The target is a putative HxlR family transcriptional regulator from Actinomycetes.

Target sequence: MTSTDSPSCAAQTPDPNADVVDPTLEADVFARGCNSRAALQNATGRWGALALAALNEGPYRFSALRRRVDGVSERMLSQTLQTLERDGLVHREVLETIPPKVEYSLTELGADVAAKITALIELLESQVPKIVASQASYDARNQLNLSES

Starting minibinder sequence: DDEIEFDEEEDIEDYADEIFDLFSYNYDIVESEVRNGGDKSYIIEMVRQFLEKIKKYLKYPGLADLIKEKAEDEYEKFEELLEELENQ

A model of the two together, with the target as the first chain:
């Protein structure tokens, strides 16, 4: 088996002329240096997926989004939203400066991504009985293996 | 004109989270510009404009307390960064 490093997939700087698609940009989620892998990791990370799913419900003020995503700290959510905005999935809009009011929402690309994440979440939620049964079977098999060793 | 009205205690606590996010967002933008070799005069003006906005918030005791509680470290980072940039 030969080395699978792919230097041609190094993180690439986007063209300032955003209306022109650069066909030389490579996308391969299985190569560590590719932009598509980084975007996937950001969108499917612990807090990224939940933030995108919540924003799929509609726009959110930061504090409301933090309450919607149970367990996230303000620091982790802020960093998550900045990362998603940098990837072009989330839009940050200043509604008012005094007092400061900021709203987060999905971009067009972000909505497409969030729809796929939401579909995955819905599938998993519909299959909870199967998942729990599988966990119980696995745990029971491991107890039998331990007692037989 | 610069008065901020806090109708309920719940609104104040929501503002605590949003104040933190405001500081975090603006600091990351400024830090990125510094790291990427952006124009020094532009960066100084960005920081000054943000700090002037924060000074307006500090006129309101409720917001001043929230900034001290939730964003004091971030506020100090901005002041230190400005001092560094002005001394270069």
């Amino acid at each position: 088996m030969t080395s699978t490093d792919s230097p041609s997939c190094a993180a690439q700087t986007p063209d300032p002329n955003a209306d022109v698609v650069d066909p030389t940009l490579e996308a391969d989620v299985f190569a560590r240096g590719c932009n598509s892998r980084a975007a996937l990791q950001n969108a499917t990370g612990r807090w990224g997926a939940l933030a995108l799913a919540a924003l799929n419900e509609g726009p959110y003020r930061f504090s409301a989004l933090r309450r919607r995503v149970d367990g996230v700290s303000e620091r982790m959510l802020s960093q998550t939203l900045q990362t998603l905005e940098r990837d072009g999935l989330v839009h940050r809009e200043v509604l008012e400066t005094i007092p400061p009011k900021v709203e987060y929402s999905l971009t067009e690309l972000g909505a497409d991504v969030a729809a796929k994440i939401t579909a995955l979440i819905e599938l998993l939620e519909s299959q909870v009985p199967k998942i729990v049964a599988s966990q119980a079977s696995y745990d029971a098999r491991n107890q039998l293996n331990l007692s037989e060793s | 004109d610069d008065e901020i009205e806090f109708d309920e205690e719940e609104d104040i606590e929501d503002y605590a989270d949003e104040i933190f996010d405001l500081f975090s967002y603006n600091y990351d933008i400024v830090e990125s510009e510094v790291r990427n070799g952006g124009d020094k005069s532009y960066i100084i003006e960005m920081v000054r404009q943000f700090l002037e906005k924060i000074k307006k918030y500090l006129k309101y005791p409720g917001l001043a307390d929230l900034i001290k509680e939730k964003a004091e470290d971030e506020y100090e980072k901005f002041e230190e960064l400005l001092e560094e940039l002005e001394n270069q």

All structures and binding changes described here were computed, not measured.

The first round changed the binder's Y to M at position 15 and Y to F at position 57. Y15 had rested on target P99, while Y57 had touched target I98 and P100 and hydrogen-bonded to the T97 backbone. Introducing these replacements was predicted to lower binding, so the starting design remained the current lead. M15 still reached P99, but F57 kept only P100. Losing the hydroxyl that bonded to the backbone may have contributed.

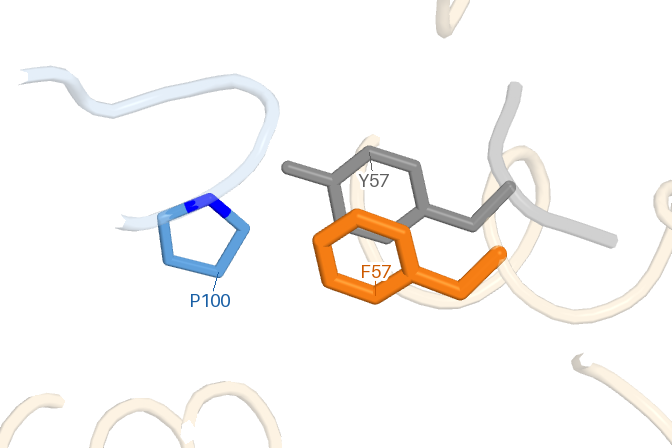
Y to F at position 57 near target P100, old binder overlaid on the new pose, with the old side chain gray, the new orange and target residues blue. The close-ups each come from a single predicted structure, whose polar contacts are dashed; the description keeps to bonds found in a majority of the models.

Next came Y to R at position 15 and L to R at position 22, which had lain against target P99 and P100, respectively. Predicted binding dropped sharply. The variant could not be placed reliably on the target, perhaps because charged side chains suit nonpolar proline rings poorly.

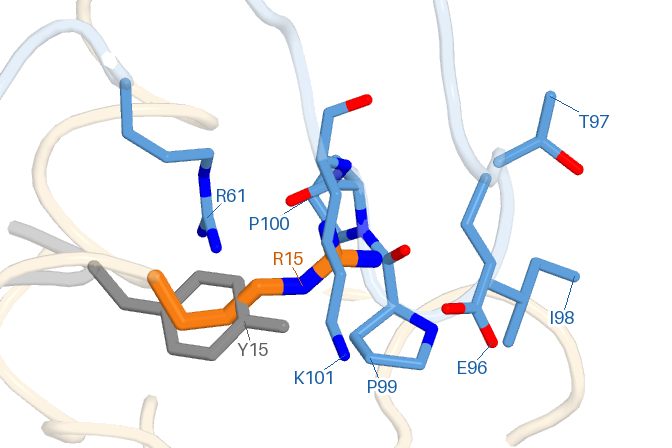
Y to R at position 15, overlaid on the earlier pose, near target R61 and E96 through K101.

The third round tried I to V at position 4 and E to P at position 18. I4 had touched target I98 and P99, and E18 had a salt bridge to target R61 and a hydrogen bond to S63. In the predictions, the pair appeared to compromise binding severely. No dependable pose emerged. Proline lacks a backbone NH and may have distorted the binder's first helix.

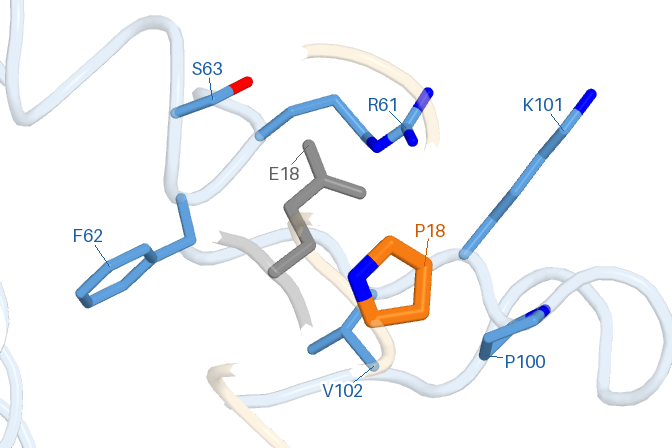
E to P at position 18, overlaid on the earlier pose, near target R61, S63 and P100.

F to K at position 20 was paired with Y to S at position 25. F20 had lain against target E74 and R75, while Y25 had touched target R92 and hydrogen-bonded to E85. These replacements were expected to lower binding. K20 kept only E74, and S25 bonded to R92 but lost E85. The two rings probably covered the surface better than their substitutes.

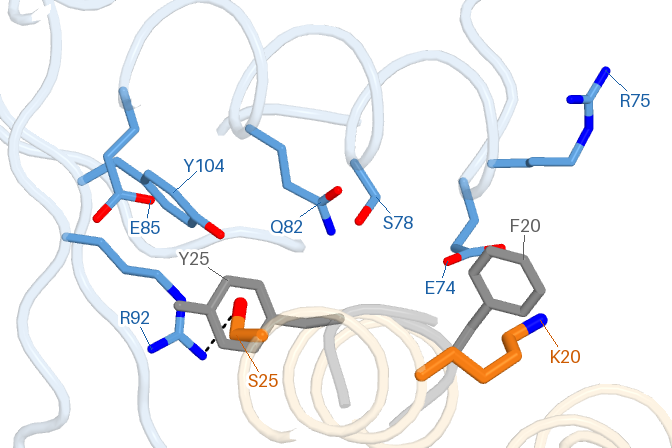
F to K at position 20 and Y to S at position 25, near target E74, R75, E85 and R92.

The fifth round made D to E at position 21 and I to Y at position 54. D21 had touched target F62 and hydrogen-bonded to S78 and Y104, whereas I54 had no steady target contact. Modelled binding rose, and this variant became the current lead. E21 gave up S78 but kept F62 and Y104, reached V102 and formed a salt bridge with target R92. Its extra methylene plausibly brought the acid within range, though Y54, still off the interface, could have helped indirectly.

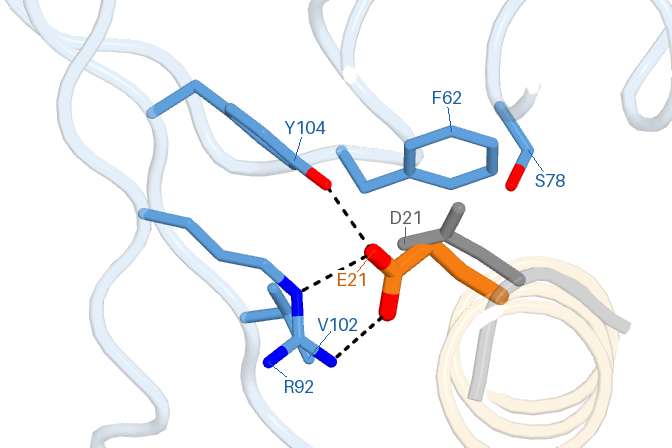
D to E at position 21, among target F62, S78, R92, V102 and Y104.

Then came I to A at position 4, which had touched target I98, and D to E at position 28, which had only grazed target Q82. The pair appeared neutral for predicted binding and was not kept. A4 lost contact, E28 still just brushed Q82, and binder K53 reached target T97 and I98. The isoleucine at position 4 seemed dispensable.

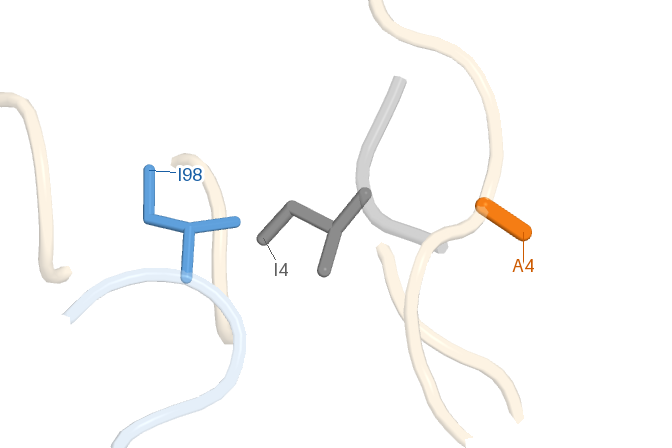
I to A at position 4, beside target I98.

The seventh round tested Y to L at position 15 and Y to E at position 25. Y15 had covered target P99 and P100, and Y25 had lain along target Q82, E85 and R92, hydrogen-bonding to E85. Introducing both was predicted to lower binding greatly. L15 kept only P100, while E25 bonded to Q82 but sat close to E85. Repulsion between the acids and reduced proline coverage were both plausible causes.

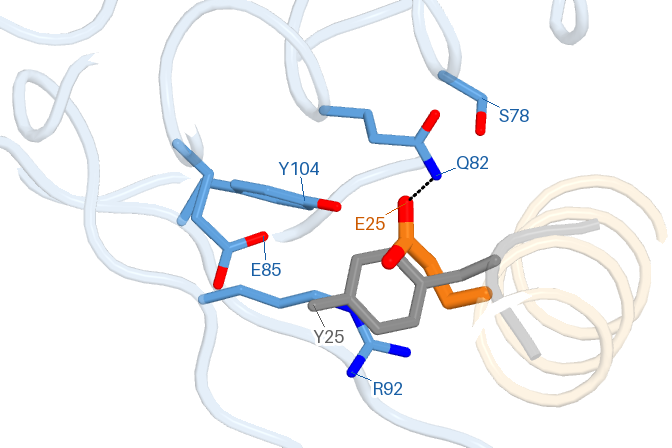
Y to E at position 25, near target Q82, E85 and R92.

I to F at position 4 came with E to Q at position 74. I4 had touched target I98, and the binder's E74 had a salt bridge with target R75. Computed binding stayed level, leaving the current lead in place. F4 spread across I98, P99 and P100, while Q74 made no steady contact. Either neither change mattered much, or their effects cancelled.

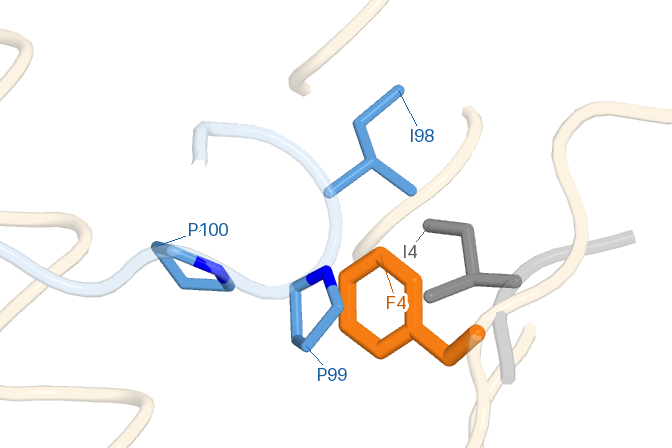
I to F at position 4, beside target I98, P99 and P100.

The ninth round changed D to I at position 14 and E to R at position 21. These acids had formed salt bridges with target R67 and R92, respectively. Together the replacements appeared to compromise predicted binding badly. The complex had no trustworthy pose. Both charge pairs were removed, and the new arginine would probably have been repelled by R92.

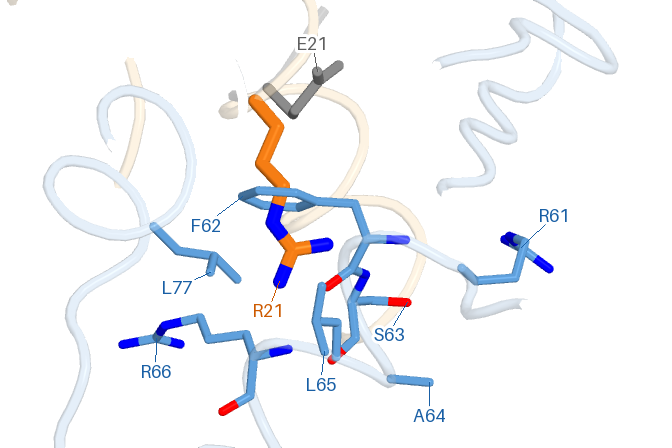
E to R at position 21, overlaid on the earlier pose, with target R61 through R66 and L77.

Next were Y to F at position 15, which had covered target P99 and P100, and F to I at position 20, which had spanned target E74 and R75. The pair was expected to lower binding. F15 retained both prolines, but I20 lost R75. That made position 20 the likelier cause, since an aromatic face can lie against arginine, though the missing hydroxyl at position 15 may also have mattered.

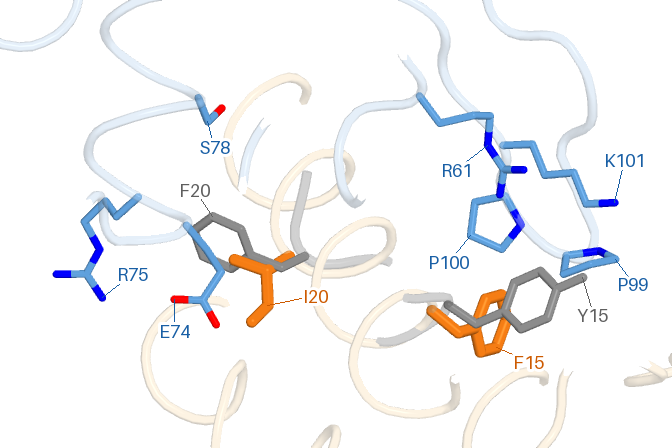
Y to F at position 15 and F to I at position 20, near target E74, R75, P99 and P100.

The eleventh round combined E to F at position 18 with F to Y at position 20. E18 had paired with target R61 and hydrogen-bonded to the S63 side chain and the backbones of F62, S63 and V102. F20 had lain on target E74 and R75. Predicted binding dropped steeply. No reliable pose was found, perhaps because a bulky ring could not satisfy the polar site around position 18.

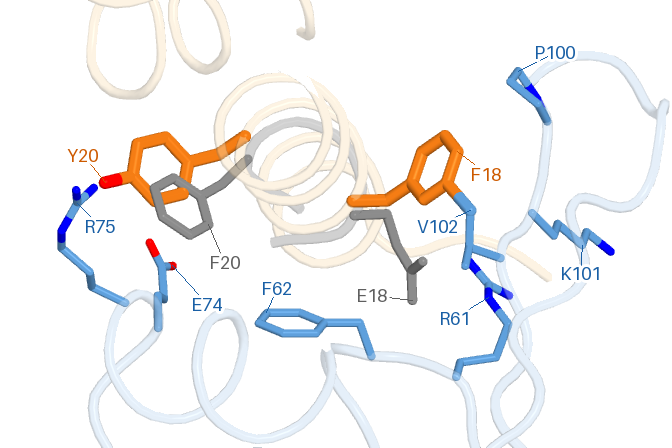
E to F at position 18 and F to Y at position 20, near target R61, F62, E74 and R75.

E to Q at position 18, within that same polar network, was tried with I to V at position 19, which had touched target P100. In the model, these appeared neutral for binding, and neither was carried forward. V19 kept P100. Q18 lost the R61 salt bridge but still fitted against F62, S63 and P100 and bonded to the V102 backbone. Shape and hydrogen bonding may therefore matter more here than charge, although a new bridge from binder D7 to target K101 could have compensated.

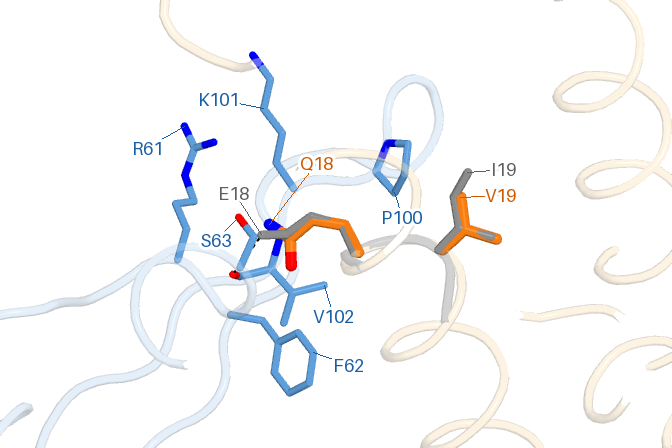
E to Q at position 18 and I to V at position 19, near target R61, S63, P100 and V102.

The thirteenth round revisited the same residues and contacts with E to T at position 18 and I to Q at position 19. Introducing these was predicted to lower binding. T18 touched only target K101, and Q19 left P100. Threonine was probably too short to reach the hydrogen-bonding partners, and glutamine less suited to the proline ring.

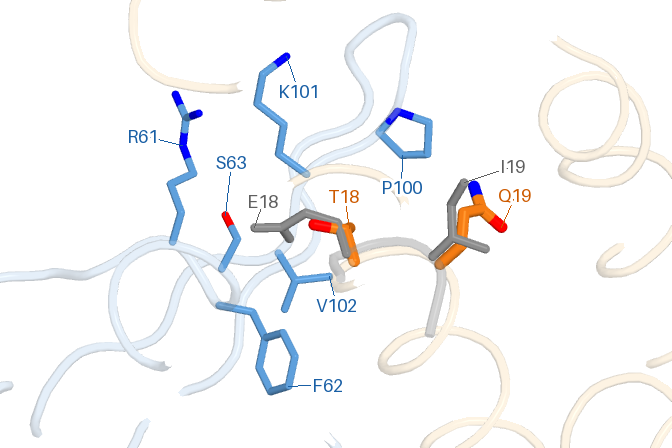
E to T at position 18 and I to Q at position 19, near target R61, S63, P100 and K101.

Then came D to R at position 2, which had no steady target contact, and E to M at position 74, which had paired with target R75. Computed binding rose, making this the current lead. Neither new residue held a target contact, so the contacts offered no direct explanation. Elsewhere, binder D28 took up a salt bridge with R75, binder Y60 reached target I98, and binder K70 and K77 no longer sat near target arginines. These shifts may have helped.

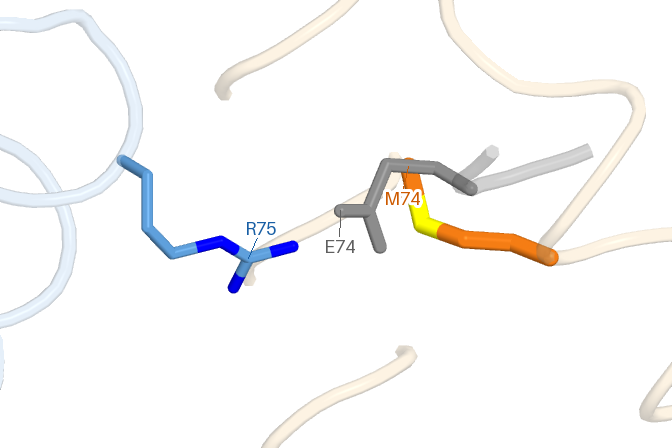
E to M at binder position 74, near target R75.

The fifteenth round made F to S at position 20 and L to S at position 22. F20 had covered target E74 and R75, and L22 had touched target V94 and P100. The pair appeared to compromise predicted binding. S20 only skimmed E74, S22 kept just P100, and binder E21 lost its packing against target V102 and Y104. The small side chains probably left the helix less well seated.

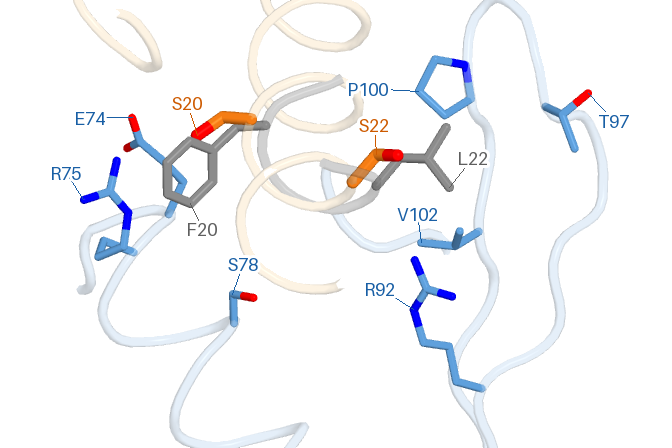
F to S at position 20 and L to S at position 22, near target E74, R75 and P100.

D to E at position 14 was combined with E to Y at position 21. D14 had paired with target R67, and E21 with target R92 beside F62, V102 and Y104. These replacements were expected to lower binding substantially. The variant had no dependable pose. Since position 14 kept its charge, the larger, uncharged tyrosine was the likelier cause.

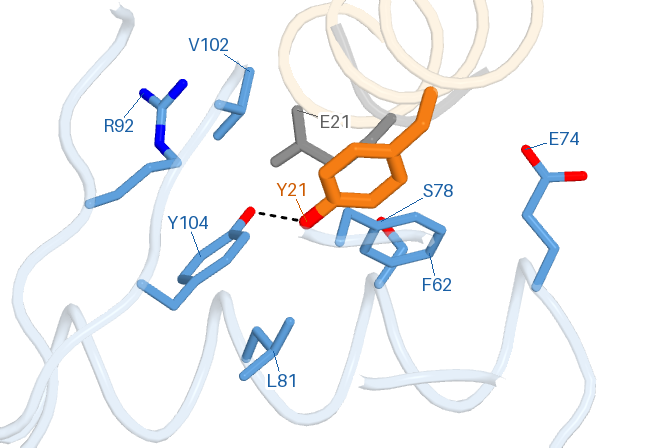
E to Y at position 21, near target F62, R92, V102 and Y104.

The seventeenth round tried F to A at position 20, which had lain on target E74 and R75, and K to E at position 77, which had no steady target contact. Modelled binding dropped sharply. A20 scarcely reached E74, E77 made no contact, and binder S24 lost its hydrogen bond to target S78. Removing the ring probably hurt, but the fall exceeded that in the serine variant, so the charge reversal may have contributed.

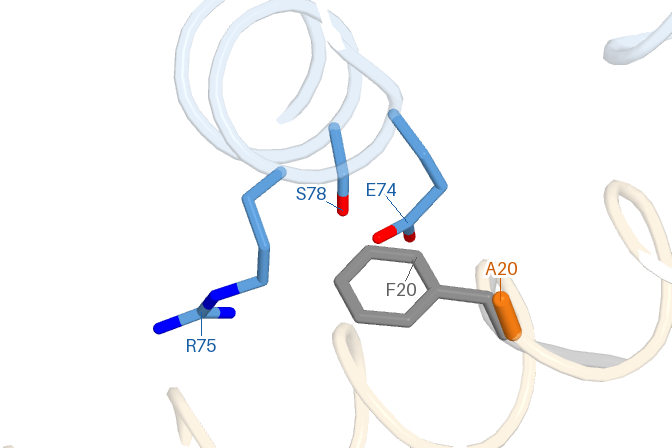
F to A at position 20, near target E74, R75 and S78.

Next came E to W at position 18, the partner of target R61 and S63, and F to V at position 20, the cover for target E74 and R75. In the predictions, binding appeared severely compromised. No reliable placement emerged. Tryptophan was probably too bulky for the polar site, and valine too small to stand in for the ring.

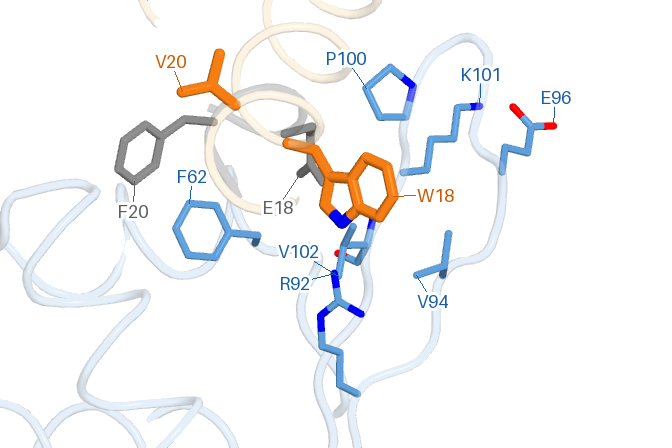
E to W at position 18 and F to V at position 20, overlaid on the earlier pose, with target F62, R92 and P100 through V102.

The nineteenth round changed E to G at position 10 and Y to F at position 60, both in binder loops. E10 had a salt bridge with target R61, and Y60 had touched target I98. Introducing the pair was predicted to lower binding. Neither new residue held a contact, and binder K56 also lost I98, suggesting that these peripheral contacts were useful.

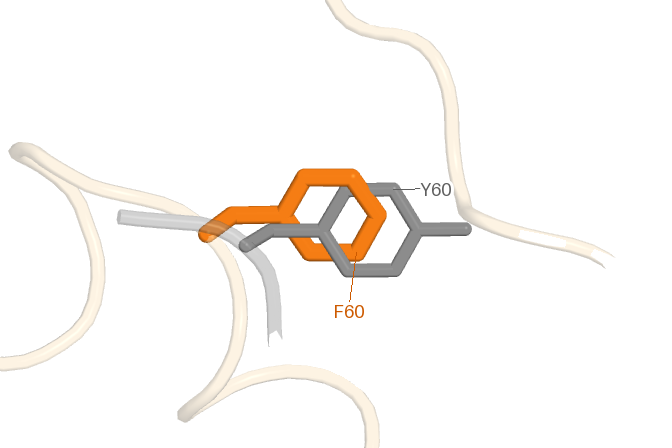
Y to F at position 60, with the old binder overlaid on the new pose and no target residue close enough to draw.

The best design came from the fourteenth round and was predicted to bind far better than the start, with a confidently modelled interface. It carried D to R at position 2, D to E at position 21, I to Y at position 54 and E to M at position 74.

Final sequence: DREIEFDEEEDIEDYADEIFELFSYNYDIVESEVRNGGDKSYIIEMVRQFLEKYKKYLKYPGLADLIKEKAEDMYEKFEELLEELENQ

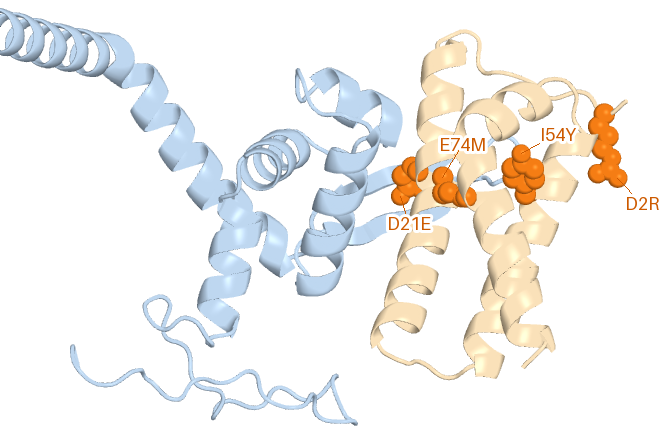
The final complex, with the target pale blue, the binder pale orange and side chains that differ from the start as orange spheres.

Overall, the predictions favored a binder whose first helix offers acids to the target's arginines: D14 to R67, D17 to R66, E18 to R61 and E21 to R92. Position 18 suited a long polar side chain, glutamate or glutamine, able to reach the target backbone. Binder Y15, I19, L22 and Y57 supplied nonpolar cover for the target's T97 to P100 loop, supported at the edge by Y60. Phenylalanine was preferred at position 20, against target E74 and R75, and tyrosine at position 25, against target E85 and R92. Position 4 tolerated both small and large nonpolar residues.

The predictions disfavored proline or bulky rings at position 18, arginine or tyrosine at 21, small residues at 20, an acid at 25 and arginines against the target's prolines. Because every round changed two residues, these preferences remain inferences about the individual positions.